The chemical problem at this site is that greasy and polar side chains share one helical surface. A binder must cover leucines, isoleucines and a valine without stranding the neighboring amides and positive charges, which give up water when buried. The target is a bacterial death domain-containing protein, and the binder is a nanobody. All structures and outcomes here are computed predictions, and none comes from an assay.

Target sequence: MPAVVVANEWVETARLFGDPENVITDALRNYSIEQCQQRINQAVAQITGYKQQYHCDYKHFHRAIQIDESFLTQIEAQNPLWEEDTMEWEYWLEEQQVWLNRLGDILRR

Starting nanobody: QVQLVETGGGLVQPGGSLRLSCTASGFTFSDYAMTWYRQAPGKQRELVAVINDDGDTTNYTDSVRGRFTISRDNTKNMVYLQMNSLKPEDTAVYYCNVLDGKSWGQGTQVTVSS

In silico complex, binder last:
């Protein structure tokens, strides 16, 4: 496995707080958890925006545009970019799930 | 204003069980993944379990996997943590929150001791 070189001053800094290997590992784990959380929250913000714009969650939206002609007519009149929004909404739902899964992997380490 | 109220903690013997509850308000609860964190004396708060917005995806730290179960009820704005096979190392104050939330409740104390 490739190794990553950590500068000696960071090893000595870690030693202030305990065994350096444990301190560095815990710090990286915590940083990684925080990064996952931030990306999940970014996705949630986008998804919430679409829920407010379209007044429903994606499951209902996706079904309604396929089977409810009056809903689709209203959407086309009020939201001319709805097809682009659908693709972006799907992207953020997928992004949220990807980062939840990555968070789960990190939590098991 | 985000508010989180944790309940259900207590003193229990090793091998025992507890069920924690969290009531959330001040935000659209069903839009957010929810978490349980814990903090033992002198230690940093650590993430224990996470559940996504509709409850379909759950994740746990390795130390609690198989013993703890996170769940939620979006109609009541509640998240739960069922804690089975409790060990002394599970002793901590337990907190619920949204992922990376900035507002914290008082937490609920769980003490596992013979």
């Amino acid at each position: 496995m490739p190794a990553v070189v950590v500068a000696n001053e960071w090893v000595e800094t870690a030693r202030l707080f305990g065994d350096p290997e444990n301190v560095i590992t815990d710090a990286l784990r915590n940083y990684s958890i925080e990064q996952c959380q931030q990306r999940i929250n970014q996705a949630v913000a986008q998804i919430t925006g679409y829920k407010q714009q379209y007044h429903c969650d994606y499951k209902h939206f996706h079904r309604a545009i396929q089977i409810d002609e009056s809903f689709l007519t209203q959407i086309e009149a009020q939201n001319p970019l709805w097809e682009e929004d659908t693709m972006e909404w799907e992207y953020w739902l997928e992004e949220q799930q990807v980062w939840l899964n990555r968070l789960g992997d990190i939590l098991r380490r | 204003q985000v508010q989180l109220v944790e309940t259900g903690g207590g003193l229990v013997q090793p091998g025992g069980s507890l069920r924690l509850s969290c009531t959330a308000s001040g935000f659209t609860f069903s839009d957010y993944a929810m978490t349980w964190y814990r903090q033992a004396p002198g230690k940093q708060r650590e993430l224990v379990a996470v559940i996504n917005d509709d409850g379909d995806t759950t994740n746990y730290t390795d130390s609690v996997r198989g013993r703890f179960t996170i769940s939620r009820d979006n109609t009541k704005n509640m998240v739960y943590l069922q804690m089975n096979s409790l060990k002394p190392e599970d002793t901590a104050v337990y907190y619920c929150n949204v992922l990376d939330g900035k507002s914290w409740g008082q937490g609920t104390q769980v003490t596992v001791s013979s």

Numbering runs sequentially along each chain, with no antibody scheme. Mutations always belong to the binder, and each trial is compared with the working design, the best so far.

Initially, the binder's CDR1 loop meets target V44, T48 and K51, CDR2 meets target Q97, L100 and G104, and CDR3 meets target Q37, I40 and N41. The framework also touches target Q37, L107 and R108.

## Trial 1

As a result of Y32→D and L99→S, much predicted affinity is lost. Y32 in CDR1 originally rests against target V44, and L99 in CDR3 against target Q37 and I40. The variant cannot be placed reliably, plausibly because small polar groups cover these hydrophobic spots poorly.

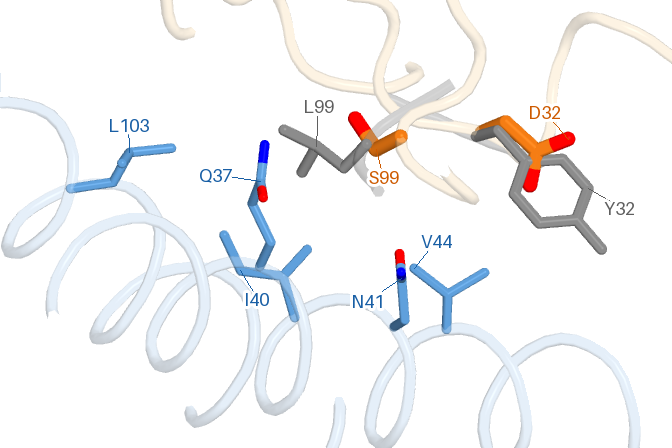
L99→S and Y32→D laid onto the earlier pose near target I40 and V44, with old side chains gray, new ones orange and target residues blue. The close-ups each come from a single predicted structure, whose polar contacts are dashed; the discussion ignores those that don't recur across predictions.

## Trial 2

The combined Y32→M, N52→T, L99→I and D100→Q change badly hurts predicted binding. It alters all three loops, including binder N52 beside target L100 and binder D100 beside target Q37. No dependable pose emerges, so we cannot single out a cause.

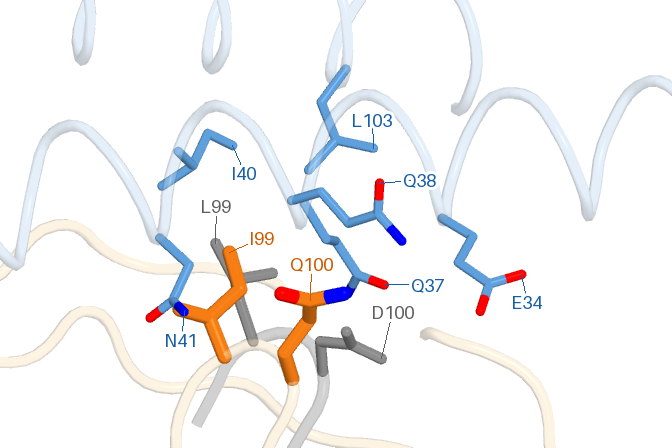
L99→I and D100→Q near target Q37, I40 and N41.

## Trial 3

With N52→S and D53→M in CDR2, modelled target engagement is reduced. Serine only brushes target L100, where asparagine made fuller contact. Methionine settles against target V44 and I47, whereas aspartate grazed target K51 and Q96. The new hydrophobic contact evidently does not suffice.

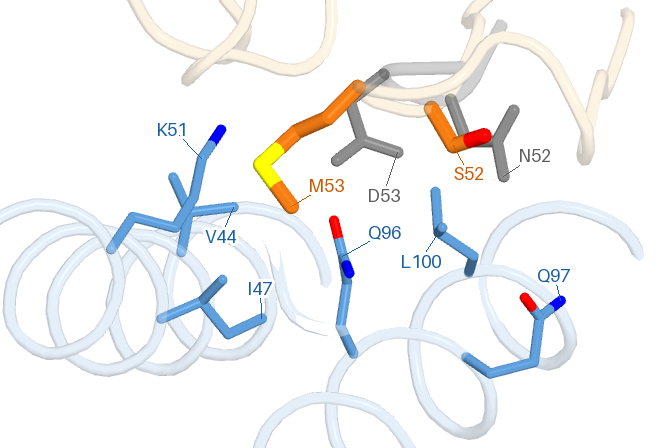
D53→M and N52→S near target V44, I47 and L100.

## Trial 4

The S30→T, Y32→W, N52→L, D53→Y mutant should bind far less avidly than the working design. These CDR1 and CDR2 positions face target K51, V44, L100 and Q96. Most of the replacements add bulk, so crowding is possible, but the pose is too uncertain to tell.

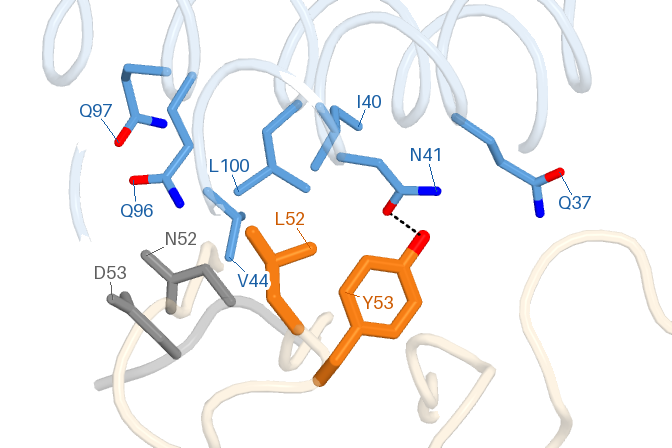
N52→L and D53→Y near target V44, Q96 and L100.

## Trial 5

Computed for D53→M alone: weaker binding. Methionine now lies against target Q96 rather than V44 and I47. Binder N59 trades its hydrogen bond to the backbone of target L100 for one to target R108, and binder D100 leaves target Q37, while binder L47 gains target L103. One mutation can rearrange distant contacts.

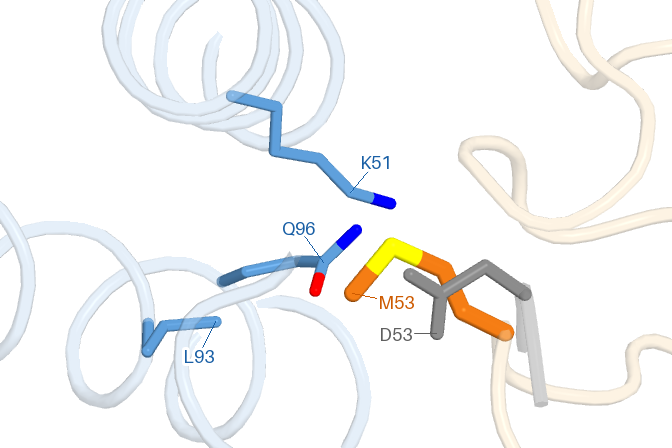
D53→M near target K51 and Q96.

## Trial 6

Taken on its own, D31→N appears binding-neutral in the prediction. In CDR1, aspartate forms a hydrogen bond to target T48 and a salt bridge to target K51. Asparagine hydrogen-bonds to that lysine instead, and binder D53 takes over the salt bridge, which may compensate. The starting sequence remains the working design.

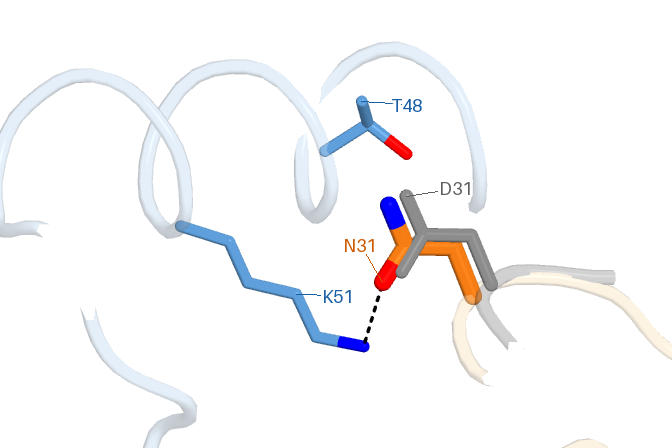
D31→N beside target T48 and K51.

## Trial 7

Through A33→T and N52→S, predicted affinity is gained. Alanine in CDR1 has no steady contact, while threonine just reaches target I40, Q96 and L100. Serine again loosens the contact with target L100. Threonine may begin to fill a gap, but neither mutation is tested alone. Both enter the working design.

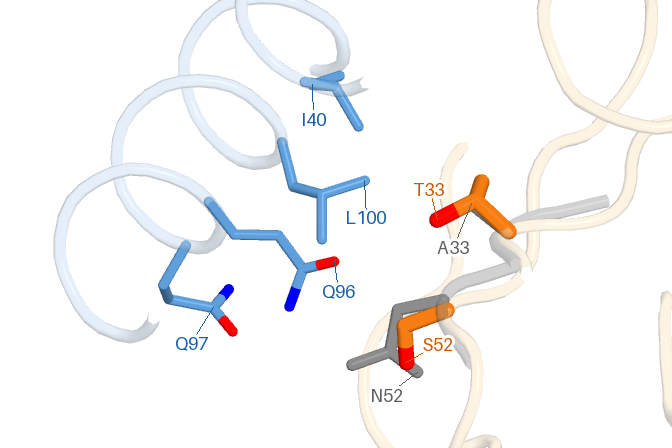
N52→S and A33→T near target I40, Q96 and L100.

## Trial 8

Introducing D31→Y, S52→K, T57→A and D100→H severely hurts predicted binding. The binder gives up the side chains that form a salt bridge with target K51 and a hydrogen bond with target Q97. Those losses may matter, although no trustworthy pose is available to show it.

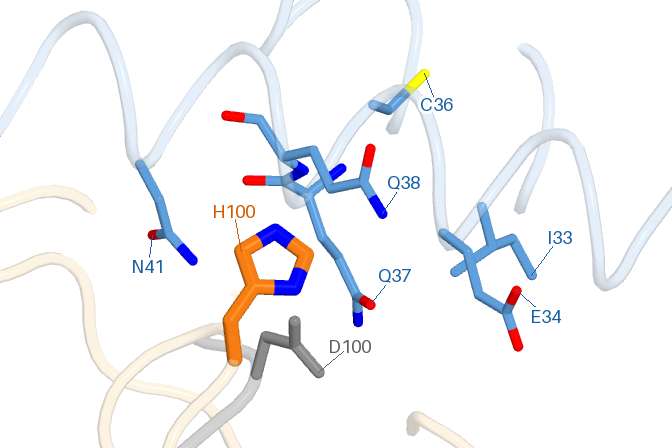
D100→H laid onto the earlier pose near target Q37, Q38 and N41.

## Trial 9

With L99→F and D100→Y, modelled engagement falls sharply. Phenylalanine keeps target Q37 and I40 and reaches target L103, but the backbone hydrogen bond to target N41 disappears. Tyrosine lies against target N41, where aspartate met Q37. Paired aromatic rings may be too bulky for this part of CDR3.

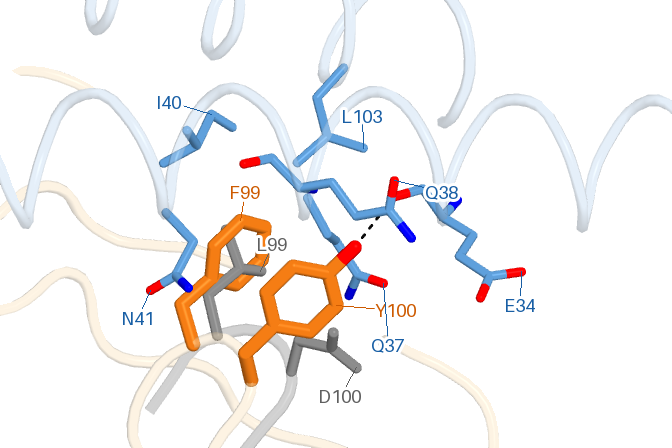
L99→F and D100→Y near target Q37, I40, N41 and L103.

## Trial 10

The V50→I, S52→A mutant is expected to bind much less avidly. Isoleucine in CDR2 presses against target L100 and L103, which valine only skims, and alanine stays marginal like serine. Binder N59 again swaps the backbone of target L100 for R108. The extra bulk may displace the loop, offsetting the closer hydrophobic contact.

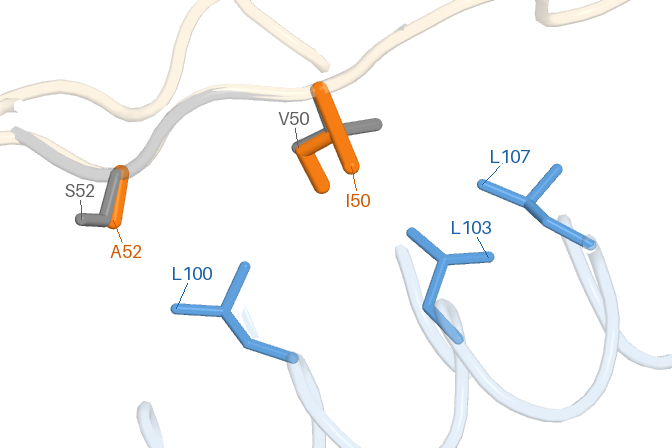
V50→I and S52→A near target L100, L103 and L107.

## Trial 11

For L99→V, the computation gives tighter binding. Valine retains target Q37 and I40 and nestles against target N41, though the backbone hydrogen bond there is lost. Binder D100 gains a backbone hydrogen bond to target Q37, binder D31 bonds to target T48, and binder L47 meets target L103. A shorter hydrophobic side chain seems to let the surfaces seat better. V99 joins the working design.

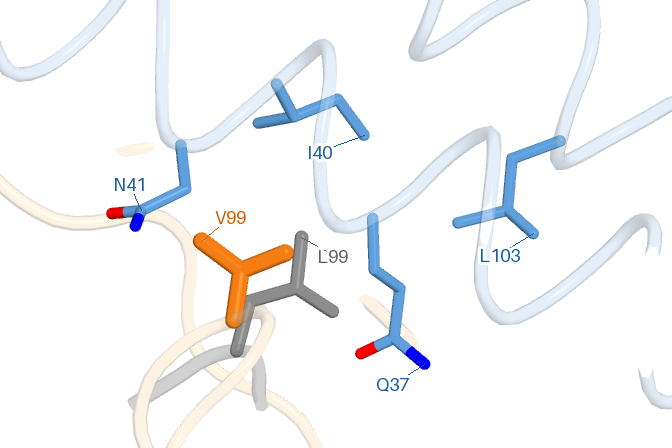
L99→V near target Q37, I40 and N41.

## Trial 12

By itself on this background, D53→M appears to strongly disfavor predicted binding. Methionine reaches target V44 and I47, and binder T33 gains contact with target I40 and a hydrogen bond to target Q96. However, binder D31 loses its bond to target T48, and binder L47 and V50 leave target L103. This mixed exchange does not readily explain so large a drop.

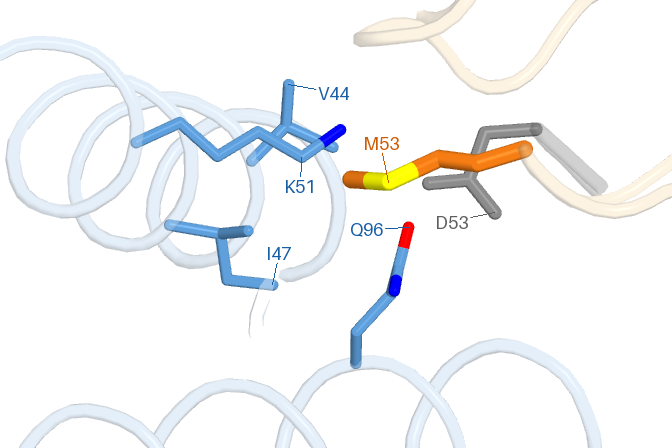
D53→M near target V44, I47, K51 and Q96.

## Trial 13

As a result of D31→V, D54→S, T57→V and V99→M, computed affinity drops steeply. The valines touch target T48 and L100 but cannot make the old polar links to target T48, K51 and Q97, although binder D53 picks up the lysine. Position 54 stays out of contact. Methionine keeps target Q37 and I40, but binder D100 loses target Q37 and Q38, perhaps pushed away by its longer neighbor.

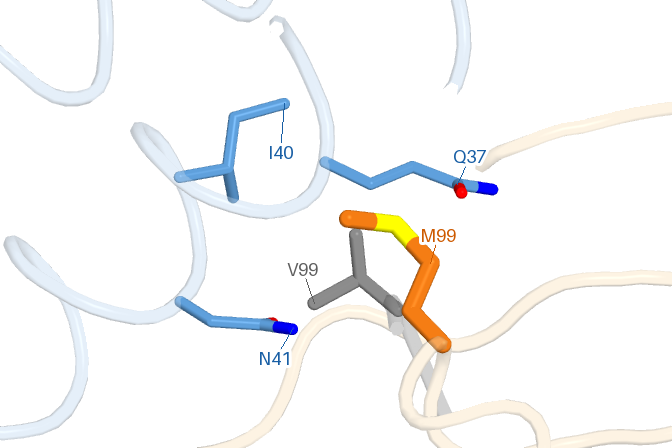
V99→M near target Q37, I40 and N41.

## Trial 14

The D31→E, Y32→F, D53→S and V99→Q change greatly hurts modelled binding. Glutamate keeps the charge but loses the salt bridge to target K51 and the hydrogen bond to target T48. Phenylalanine preserves the contact with target V44, and serine merely grazes target Q96. Glutamine bonds to target N41 but abandons Q37 and I40. Similar chemistry, as at position 31, need not preserve geometry.

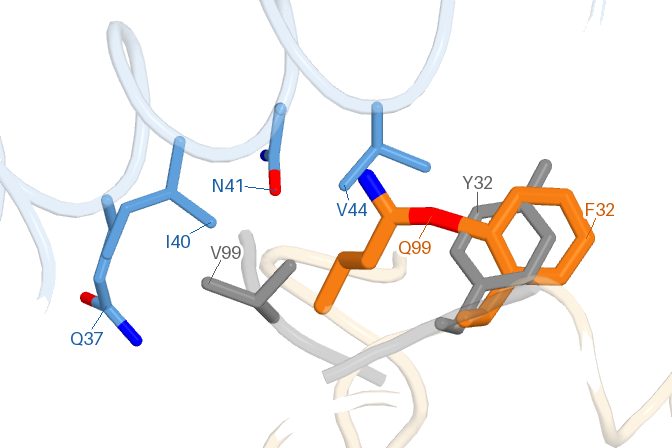
V99→Q and Y32→F near target I40, N41 and V44.

## Trial 15

Under Y32→S, S52→R, D53→N and D100→E, predicted engagement is greatly reduced. The mutations remove the ring against target V44, put a long cation near target L100, and lengthen the acid fitted against target Q37, Q38 and N41. Without a credible pose, their effects cannot be separated.

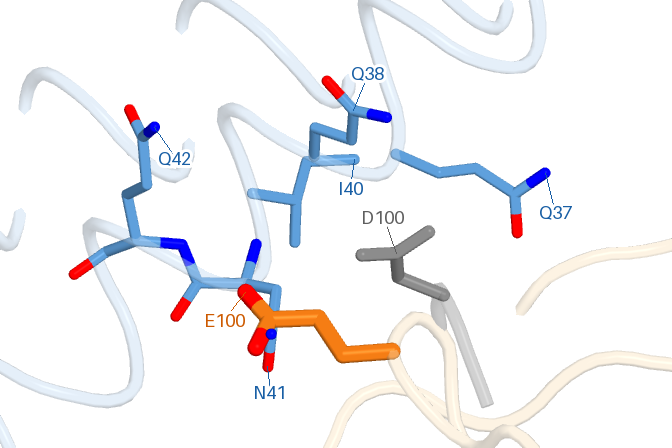
D100→E laid onto the earlier pose near target Q37, Q38 and N41.

## Trial 16

The D53→M, K102→D mutant should bind far more weakly. Position 102 in CDR3 has no steady contact with either charge. Methionine again meets target V44 and I47, while the hydrogen bonds from binder D31 to target T48 and binder D100 to target Q37 vanish. The resemblance to trial 12 suggests that the charge reversal offers no rescue.

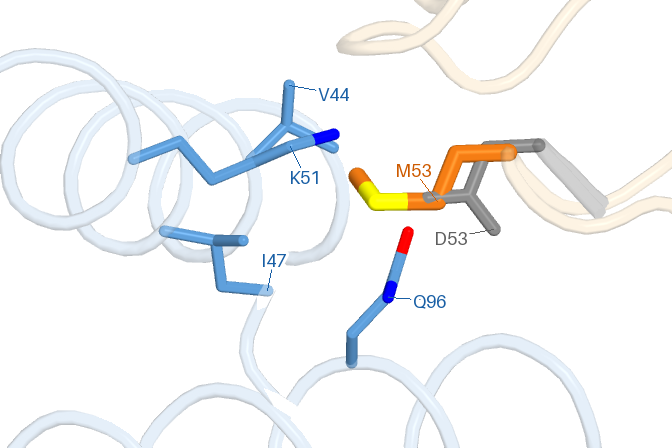
D53→M beside target V44, I47, K51 and Q96.

## Trial 17

Computed for D31→N, V50→S, T57→I and N59→R: much weaker binding, with no reliable pose. Serine removes hydrophobic cover from target L103, isoleucine cannot hydrogen-bond to target Q97, and arginine brings positive charge toward target R108. Any of these could contribute, whereas D31→N alone was tolerated earlier.

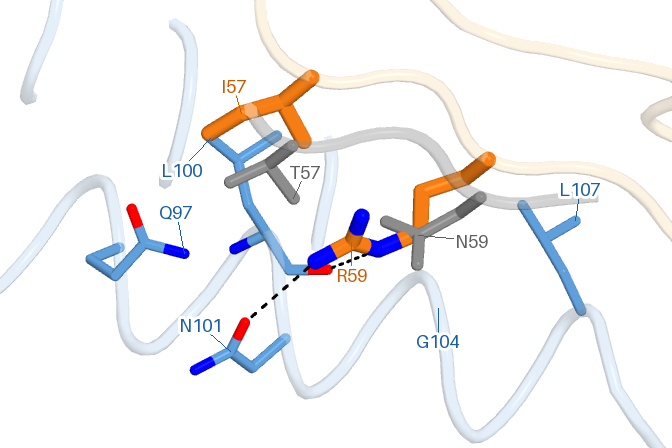
N59→R and T57→I near target Q97, L100 and G104.

## Trial 18

Taken together, F29→I, T33→V, D53→M and N59→L appear to favor predicted binding. Position 29 stays out of contact. Valine fits against target I40, V44 and Q96, more fully than threonine did. Methionine covers target V44, I47 and Q96, and its backbone bonds to that glutamine. Leucine trades asparagine's hydrogen bond for contact with target L100 and L103, keeping G104.

The backbones of binder S30 and D31 now bond to target K51 and T48. Binder Y32 leaves target V44, while the D31 side-chain bond to T48 and the V50 contact with target L103 are lost, as in trial 12. Methionine may need hydrophobic neighbors to pay off, though no mutation can claim sole credit. All four are kept.

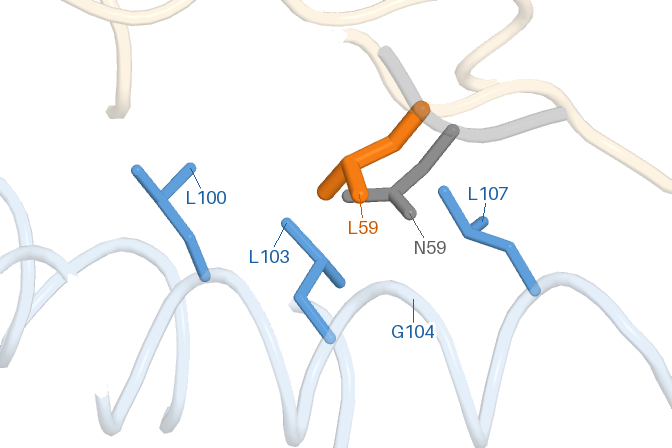
N59→L near target L100, L103, G104 and L107.

## What the target asks of a binder

The best design comes from trial 18 and is predicted to bind far better than the start, with a confidently modelled interface. It carries F29→I, A33→V, N52→S, D53→M, N59→L and L99→V.

Final nanobody: QVQLVETGGGLVQPGGSLRLSCTASGFTISDYVMTWYRQAPGKQRELVAVISMDGDTTLYTDSVRGRFTISRDNTKNMVYLQMNSLKPEDTAVYYCNVVDGKSWGQGTQVTVSS

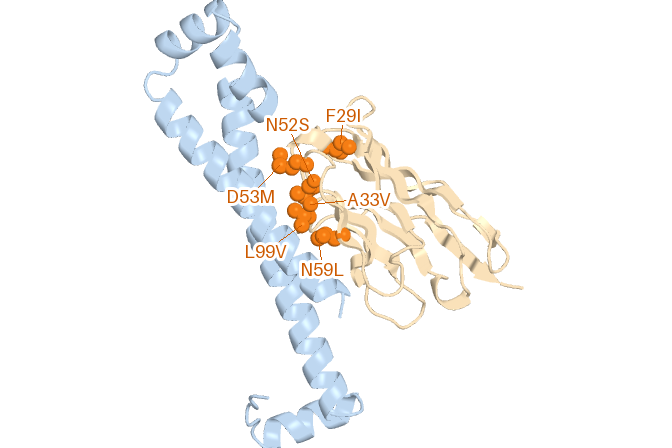
The final complex, with the target pale blue, the binder pale orange and side chains that differ from the start as orange spheres.

The predictions favor aliphatic side chains over the target's hydrophobic stripe: binder V33 and V99 at I40, V33 and M53 at V44, and L59 and framework L47 around L100, L103 and L107. Compact valine outperforms leucine at 99, while M53 is favored only alongside the other trial 18 mutations.

Around this stripe, they favor keeping polar partners: binder D31 for target K51, with asparagine tolerated earlier, binder T57 for target Q97, and binder Y37 and D100 for target Q37. Framework D62 pairs its backbone with that of target L107.

They disfavor variants with large or polar residues at binder position 99, bulky ones at 52, or replacements at 32, 50, 57 or 100, although that evidence comes from combined mutations. Added hydrophobic contact is not enough in these models unless it fits with the rest of the interface.